User: The target is an ABM domain-containing protein.

Target sequence: MAVLVHSEGADWNQELYQATFDRVIPDRSDPPAGLIAHFAGPVEQGGWQVVDVWESEEAFRRFMEEAVLPAAKDLGAPPFDSHLGEVRNSLIP

Starting nanobody, numbered sequentially along the chain: QVQLQESGGGLVQAGGSLRLSCTTSGRGPVSFVISWFRQAPGEEREFVGAISWDSGKTYYADSVKGRFTISRDNAKNTFYLQMNSLKTEDTAVYYCAAGMSAYYDTPELYAYWGQGTQVTVSS

The predicted pose of the binder on its target:
């Protein structure tokens, strides 16, 4: 079952996000297995957010455990939270 | 918000055993690791051990290795700290915390903490 994932880090910014992104998705033509869509940007009140759609929670968790969390550790990144939701409707024009 | 609640603390004689529980509830962010920390009065929080949420792999501080065991129930709602061969230096408030697996022994990087449960080991 596909999942919506909203991730937010109050102490994250564009530079840290981009450094992390470049480590974990070094080739945009070869995205992580199970990633359907990825959107990222600043939070108006401060911080950074990412909205993903994944084919499954397992695919999301695998990418987090194997790539994102190690990269964030190497970069000394502050914490962020991820919240899952069900995909109950979709439209991509 | 995820809620963590420790239970099972108490007074025990040196050489004895005690099992702590950490129950998780509520809606909150995805957890990748559940960790136990402890804090004696006037000291900083000390890492005790951790369990990976997905794999169930466990990690222990050298001071407790061989004496303490972490496990979880099948539903991943309750996590246990079995403490055997207790020593007076194990006296502390014990906390469970939820966070990222890559930082299992770094308390500053955990977002969610329980209120703590007191363990007192008497000689």
């Amino acid at each position: 079952m596909a999942v919506l994932v909203h991730s937010e880090g109050a102490d994250w910014n564009q530079e840290l996000y981009q450094a992390t992104f470049d480590r974990v998705i070094p080739d945009r033509s070869d995205p992580p297995a199970g990633l359907i869509a990825h959107f990222a940007g600043p939070v108006e009140q401060g911080g950074w957010q990412v909205v993903d759609v994944w084919e499954s929670e397992e695919a999301f968790r695998r990418f987090m455990e194997e790539a994102v969390l190690p990269a964030a550790k190497d970069l000394g990144a502050p914490p962020f939270d991820s919240h899952l939701g069900e995909v109950r409707n979709s439209l991509i024009p | 918000q995820v809620q963590l609640q420790e239970s099972g603390g108490g007074l025990v004689q040196a050489g004895g055993s005690l099992r702590l529980s950490c129950t998780t509830s509520g809606r909150g962010p995805v957890s990748f690791v559940i960790s136990w920390f402890r804090q004696a009065p006037g000291e900083e929080r000390e890492f005790v051990g951790a369990i990976s949420w997905d794999s169930g792999k466990t990690y222990y501080a050298d001071s407790v290795k061989g004496r303490f065991t972490i496990s979880r129930d099948n539903a991943k709602n309750t996590f246990y700290l079995q403490m055997n061969s207790l020593k007076t230096e194990d006296t502390a408030v014990y906390y469970c915390a939820a966070g990222m697996s890559a930082y299992y022994d770094t308390p500053e990087l955990y977002a969610y903490w329980g209120q703590g449960t007191q363990v007192t080991v008497s000689s």

Advisor: Every structure and binding outcome here comes from computation, with no experimental measurement behind it.

User: What does V30E do in the binder's CDR1?

Advisor: Predicted affinity decreases. V30 lies against target F60, S82 and L84, with a backbone-to-backbone hydrogen bond to S82. The glutamate variant cannot be placed reliably, plausibly because a charge is costly to bury beside two hydrophobic side chains. The starting design remains the template, the best so far on which each step builds.

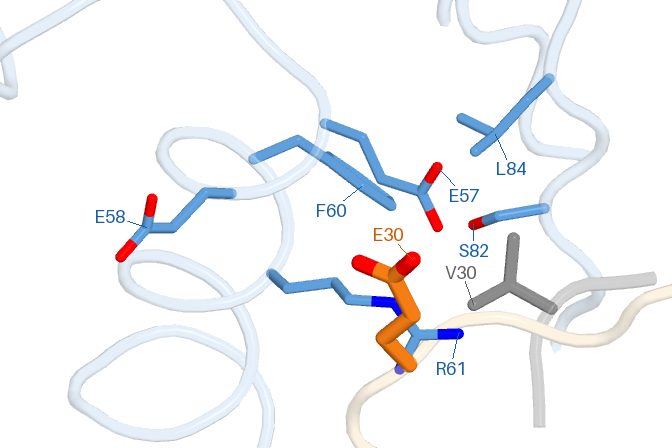
V30E laid onto the template's pose, with the old side chain gray, the new one orange and target residues, including F60, S82 and L84, blue. Dashes in these pictures mark polar contacts in a single prediction; the text counts only contacts that most of the models share.

User: And P29N, next door?

Advisor: It is predicted to bind more weakly. P29 rests on target D81 and H83, while the asparagine variant has no dependable pose. Proline restricts the backbone, so it may help shape CDR1 against this target strand.

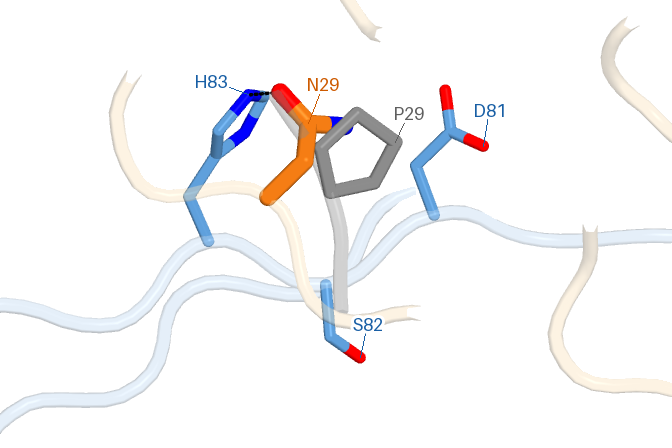
P29N beside target D81, S82 and H83.

User: What about G28F?

Advisor: By the model, it is less likely to bind. G28 only grazes target H83, and with phenylalanine the binder's placement becomes uncertain. So faint a contact explains little, though the loop may need glycine's small size or backbone freedom.

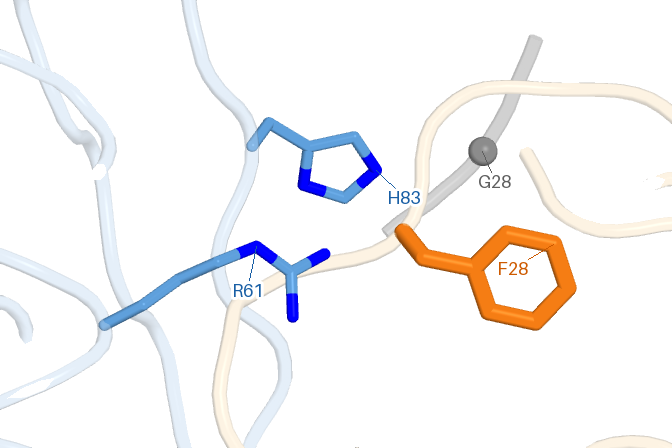
G28F laid onto the template's pose, near target R61 and H83.

User: How does F32M+A102S fare?

Advisor: Predicted affinity falls. F32 in CDR1 nestles against target F60, R61, M64 and L69. A102 in CDR3 touches target L69 and K73, with a backbone hydrogen bond to K73. No trustworthy pose emerges for the pair. Losing the aromatic ring is a plausible cause, but the substitutions cannot be judged separately.

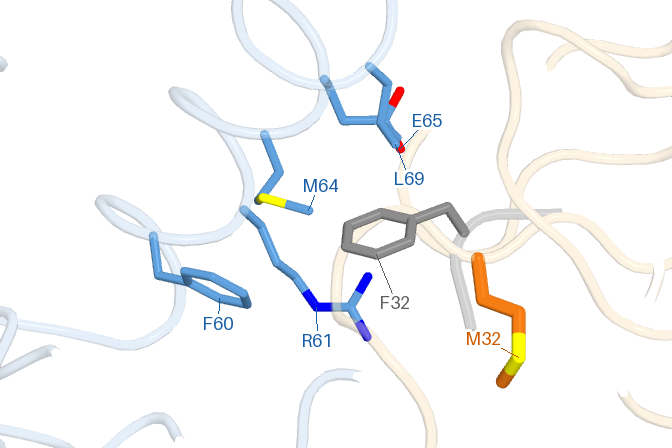
F32M overlaid on the template's pose, with target F60, R61, M64 and L69.

User: And F32D alone?

Advisor: This is also predicted to bind more weakly, and its position is unresolved. A short, charged aspartate is probably a poor replacement for a ring that covers the target's hydrophobic F60, M64 and L69.

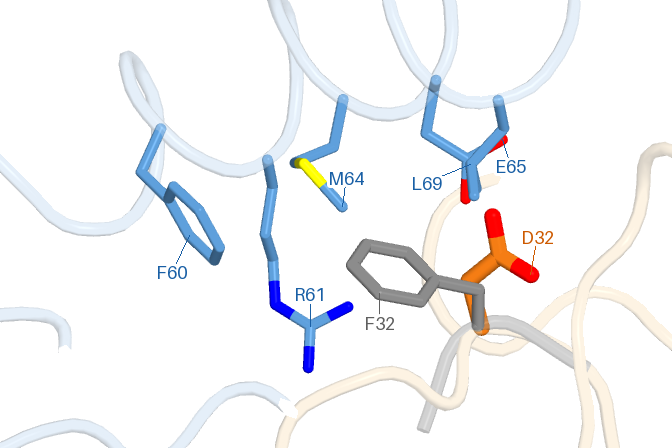
F32D overlaid on the template's pose, with target F60, M64, E65 and L69.

User: What happens with G28A+V30I?

Advisor: Binding becomes less likely, by the model. Each substitution adds just one carbon, near target H83 and the F60/L84 patch respectively, yet the variant has no reliable placement. The fit of CDR1 may be tight, though either change could be responsible.

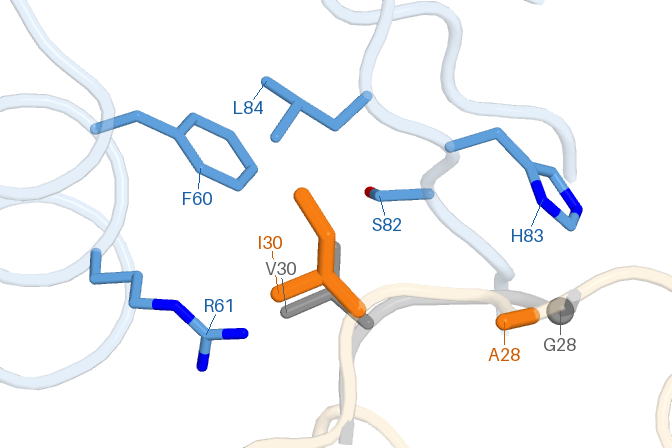
G28A+V30I near target F60, S82, H83 and L84.

User: What does M100T do in CDR3?

Advisor: It is predicted to bind far more tightly and becomes the template. Methionine leans on target L69 and P79, whereas threonine hydrogen-bonds to target D81. A short hydroxyl-bearing side chain seems to suit this acidic spot. Elsewhere, binder S55 gains hydrogen bonds to target E65 and binder L109 meets target P79, although the salt bridge from binder D54 to target R61 is lost.

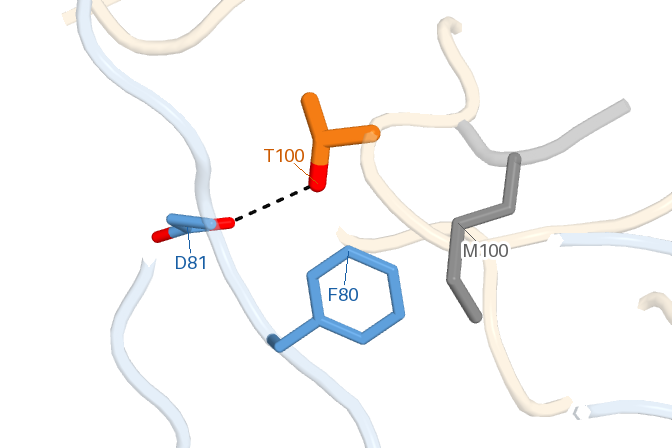
M100T, with the old binder laid onto the new pose, beside target F80 and D81.

User: And the neighbouring S101T?

Advisor: Predicted affinity decreases. S101 sits against target P79 and F80 and hydrogen-bonds to the F80 backbone. Threonine keeps no steady contact, perhaps because its extra methyl prevents that close approach. The binder regains its D54 salt bridge and a hydrogen bond from Y103 to the target K73 backbone, but these do not compensate.

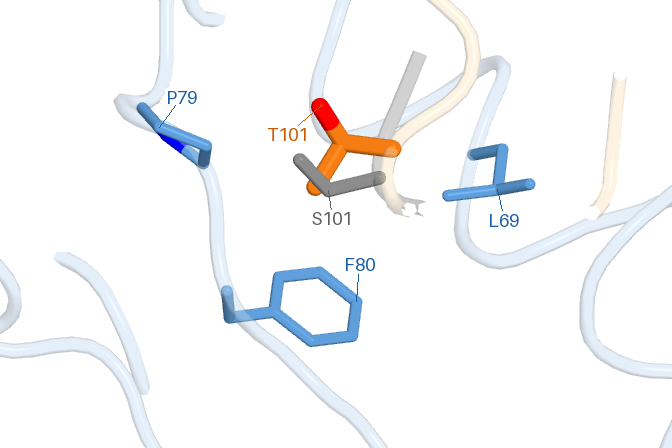
S101T near target L69, P79 and F80.

User: What about S52G in CDR2?

Advisor: It is predicted to bind more weakly. S52 hydrogen-bonds to target E65, which glycine hardly reaches. Removing the hydroxyl probably deprives that carboxylate of a useful partner.

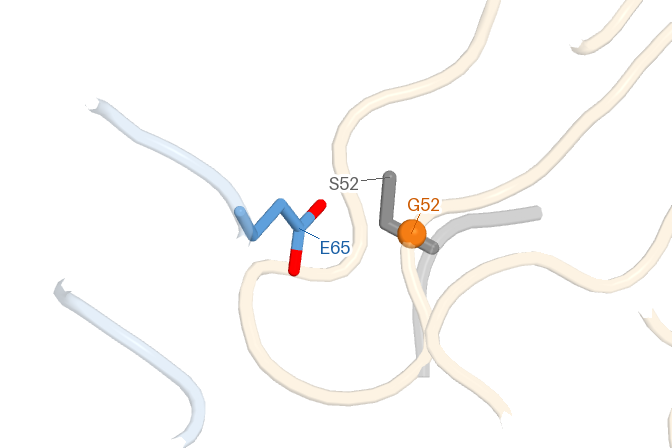
S52G beside target E65.

User: How does S31G+D105T compare?

Advisor: The model makes it far less likely to bind. In the template, S31 has a backbone hydrogen bond to target R61, and D105 in CDR3 forms a salt bridge with target K73. The variant cannot be positioned with confidence. A looser CDR1, the missing charge or both could account for this.

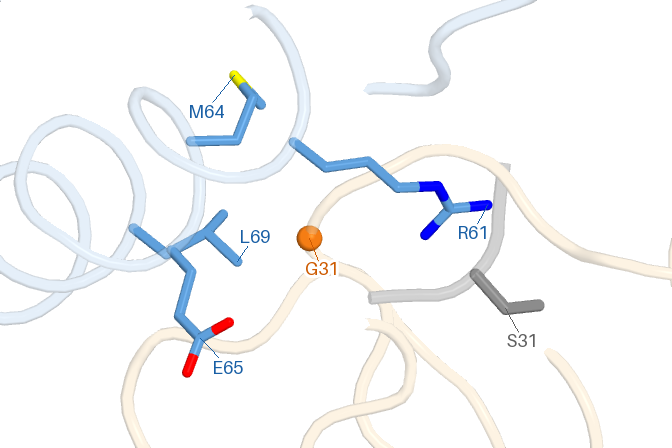
S31G laid onto the template's pose, near target R61, M64 and E65.

User: And S52I+D105L?

Advisor: Predicted affinity drops sharply, with no reliable pose. These hydrophobic side chains can make neither serine's hydrogen bond to target E65 nor aspartate's salt bridge to target K73. Both steps that replace D105 fare badly, but neither isolates it.

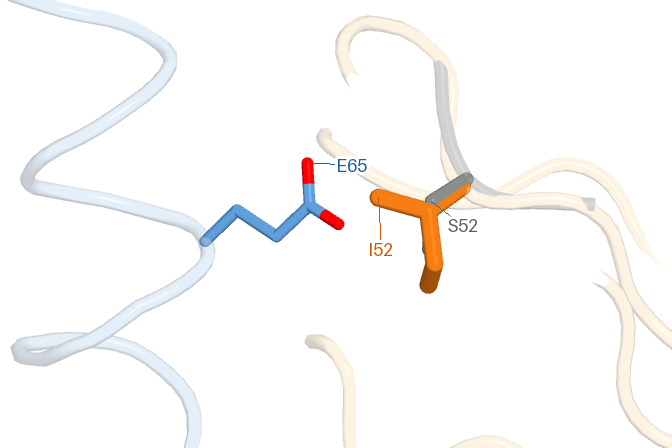
S52I laid onto the template's pose, beside target E65.

User: What comes of F32N+A102G?

Advisor: It is predicted to bind far more weakly. In this template, F32 covers target F60, M64 and L69, while A102 just brushes L69. The variant's placement is uncertain. A polar amide on that hydrophobic patch is the likelier problem, in line with F32D, though glycine may also loosen CDR3.

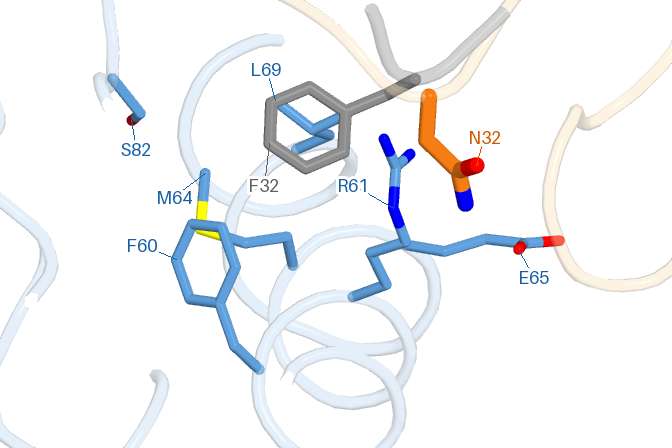
F32N overlaid on the template's pose, with target F60, M64 and L69.

User: And A102T by itself?

Advisor: Predicted affinity decreases. Threonine presses against target L69 and K73, where alanine only skims L69. The added contact does not explain the result.

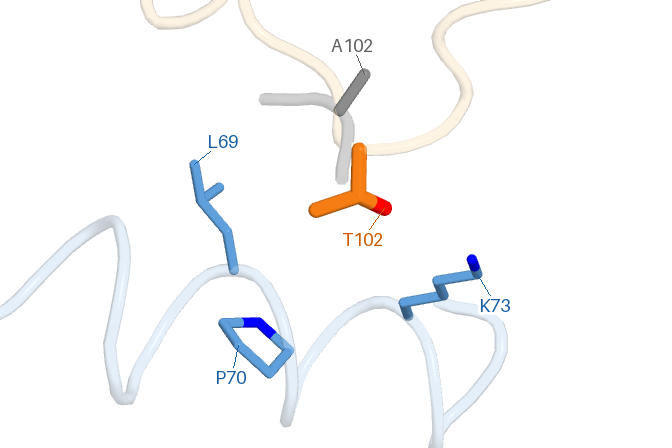
A102T near target L69, P70 and K73.

User: What does Y103L do?

Advisor: It is far less likely to bind, by the model. Y103 in CDR3 spreads over L69, P70 and K73 on a target helix, and the leucine variant finds no dependable pose. Leucine is hydrophobic too, so tyrosine's broad ring or its hydroxyl probably matters.

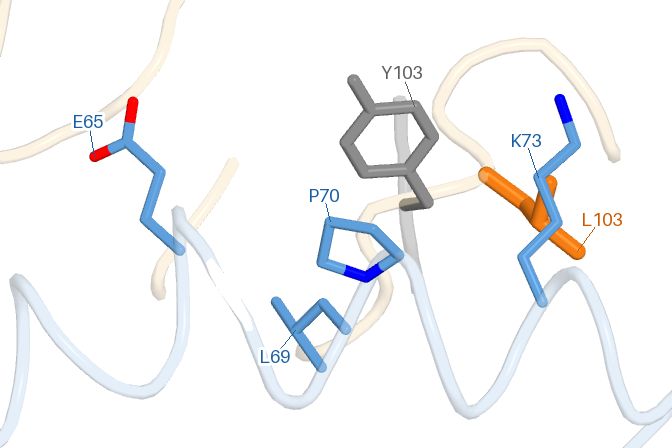
Y103L overlaid on the template's pose, with target L69, P70 and K73.

User: What about S31W?

Advisor: Predicted affinity increases greatly, and this becomes the template, with M100T retained. Tryptophan keeps serine's backbone hydrogen bond to target R61 and adds no contact of its own, so the benefit may be indirect. Binder D54 regains its salt bridge with R61, and binder Y112 hydrogen-bonds to target D81. Meanwhile, binder W53 loses its packing against R61, and binder S55 its backbone hydrogen bond to target E65. These exchanges do not clearly explain so large a gain.

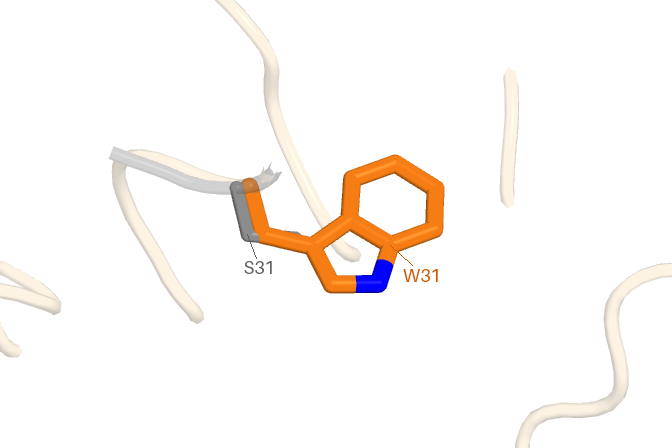
S31W, with no target residue close enough to be drawn.

User: How does W31I+S52Q fare?

Advisor: It is predicted to bind more tightly, and both substitutions enter the template. I31 keeps the backbone hydrogen bond to target R61. The longer glutamine lies against target E65, which S52 scarcely reaches in the preceding template. Binder D54 and S55 gain backbone hydrogen bonds to E65, while binder Y112 loses its bond to target D81. A closer CDR2 fit may help, but neither substitution can take the credit alone.

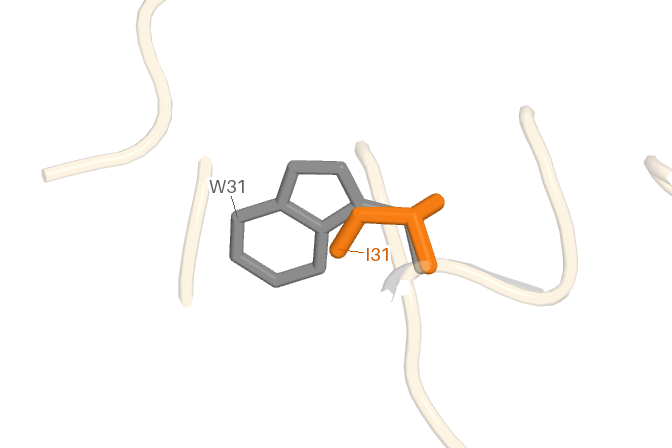
W31I, with no target residue near enough to show.

User: And Y112R in CDR3?

Advisor: It is predicted to bind far more weakly. Tyrosine makes only glancing contact with target D81, and arginine forms a salt bridge with it. However, binder V30 loses contact with target R61, and binder Y103 with target A77. The new charge pair may come at the expense of fit elsewhere.

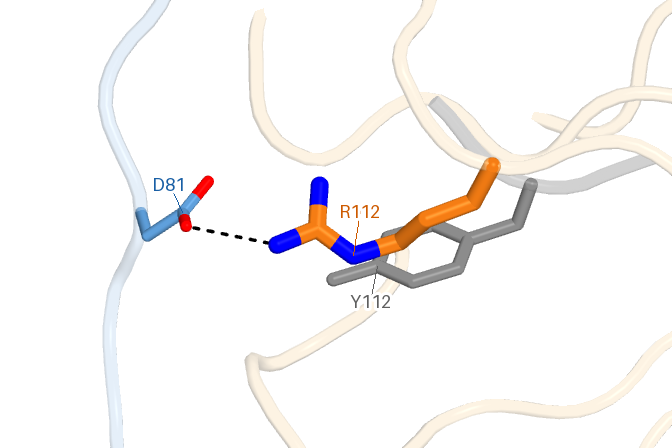
Y112R beside target D81.

User: What happens with W53E in CDR2?

Advisor: Predicted affinity is about unchanged, and the template keeps W53. Tryptophan rests on target R61, while glutamate only brushes R61 and E65. Binder V30 loses its packing against R61, binder D54 its salt bridge, and binder T100 its hydrogen bond to target D81. The contacts do not explain why this costs so little.

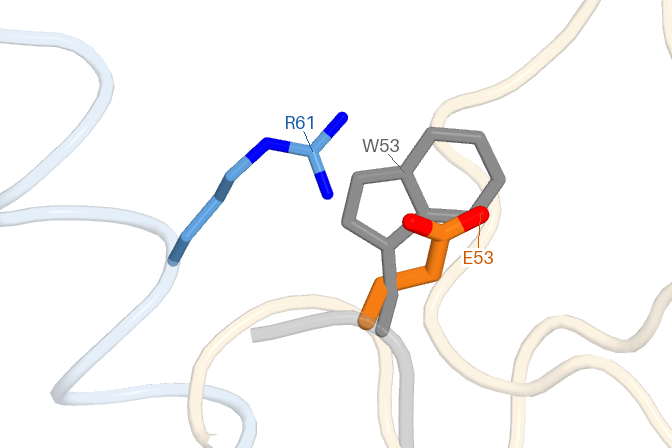
W53E beside target R61.

User: And P29D+S101T?

Advisor: Predicted affinity decreases steeply. Like proline, D29 touches target D81, and it hydrogen-bonds to target H83, but its negative charge probably repels D81. T101 again loses serine's contact with target P79. Elsewhere, binder V30 trades target R61 for H83, binder Y103 trades target A77 for a hydrogen bond to the K73 backbone, and the D54 salt bridge breaks. S101T alone is unfavorable on an earlier template, so both substitutions may contribute.

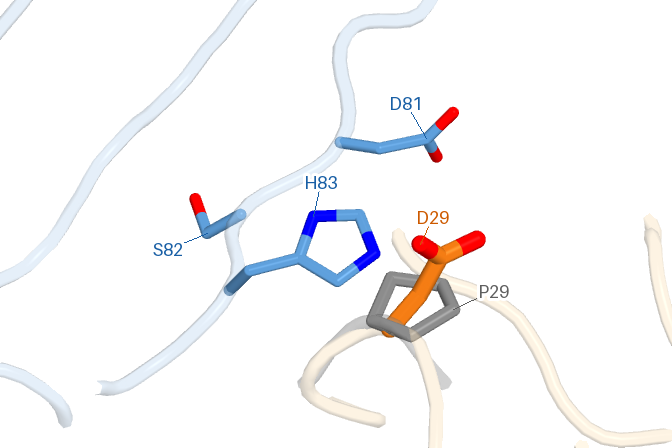
P29D near target D81, S82 and H83.

User: Which design is best overall?

Advisor: The template carrying S31I+S52Q+M100T, which is predicted to bind far more tightly than the start and has a confidently modelled interface.

Its sequence: QVQLQESGGGLVQAGGSLRLSCTTSGRGPVIFVISWFRQAPGEEREFVGAIQWDSGKTYYADSVKGRFTISRDNAKNTFYLQMNSLKTEDTAVYYCAAGTSAYYDTPELYAYWGQGTQVTVSS

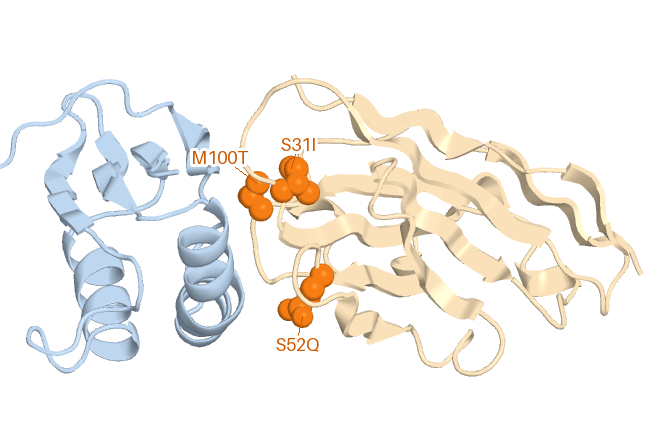
The final complex, with the target pale blue, the binder pale orange and side chains that differ from the start as orange spheres.

User: What does this target want from a binder?

Advisor: In CDR1, the predictions favor an aromatic F32 over target F60, M64 and L69, and a compact, hydrophobic V30 beside target L84, its backbone paired with S82. G28 and P29 are preferred just before them. Position 31 bonds through its backbone and accommodates tryptophan or isoleucine.

In CDR2, they favor polar side chains that reach target E65, such as Q52 and S55, while position 53 appears more tolerant. In CDR3, they favor T100's hydroxyl near target F80 and D81, small residues at 101 and 102, and an aromatic Y103 against target K73 and A77. Keeping the acidic D105 looks prudent, though that rests on paired substitutions.

The predictions disfavor acidic residues at binder positions 30 and 32, and probably at 29, as well as bulk at 28, glycine at 52, threonine at 101 or 102, leucine at 103 and arginine at 112, even where a new contact forms.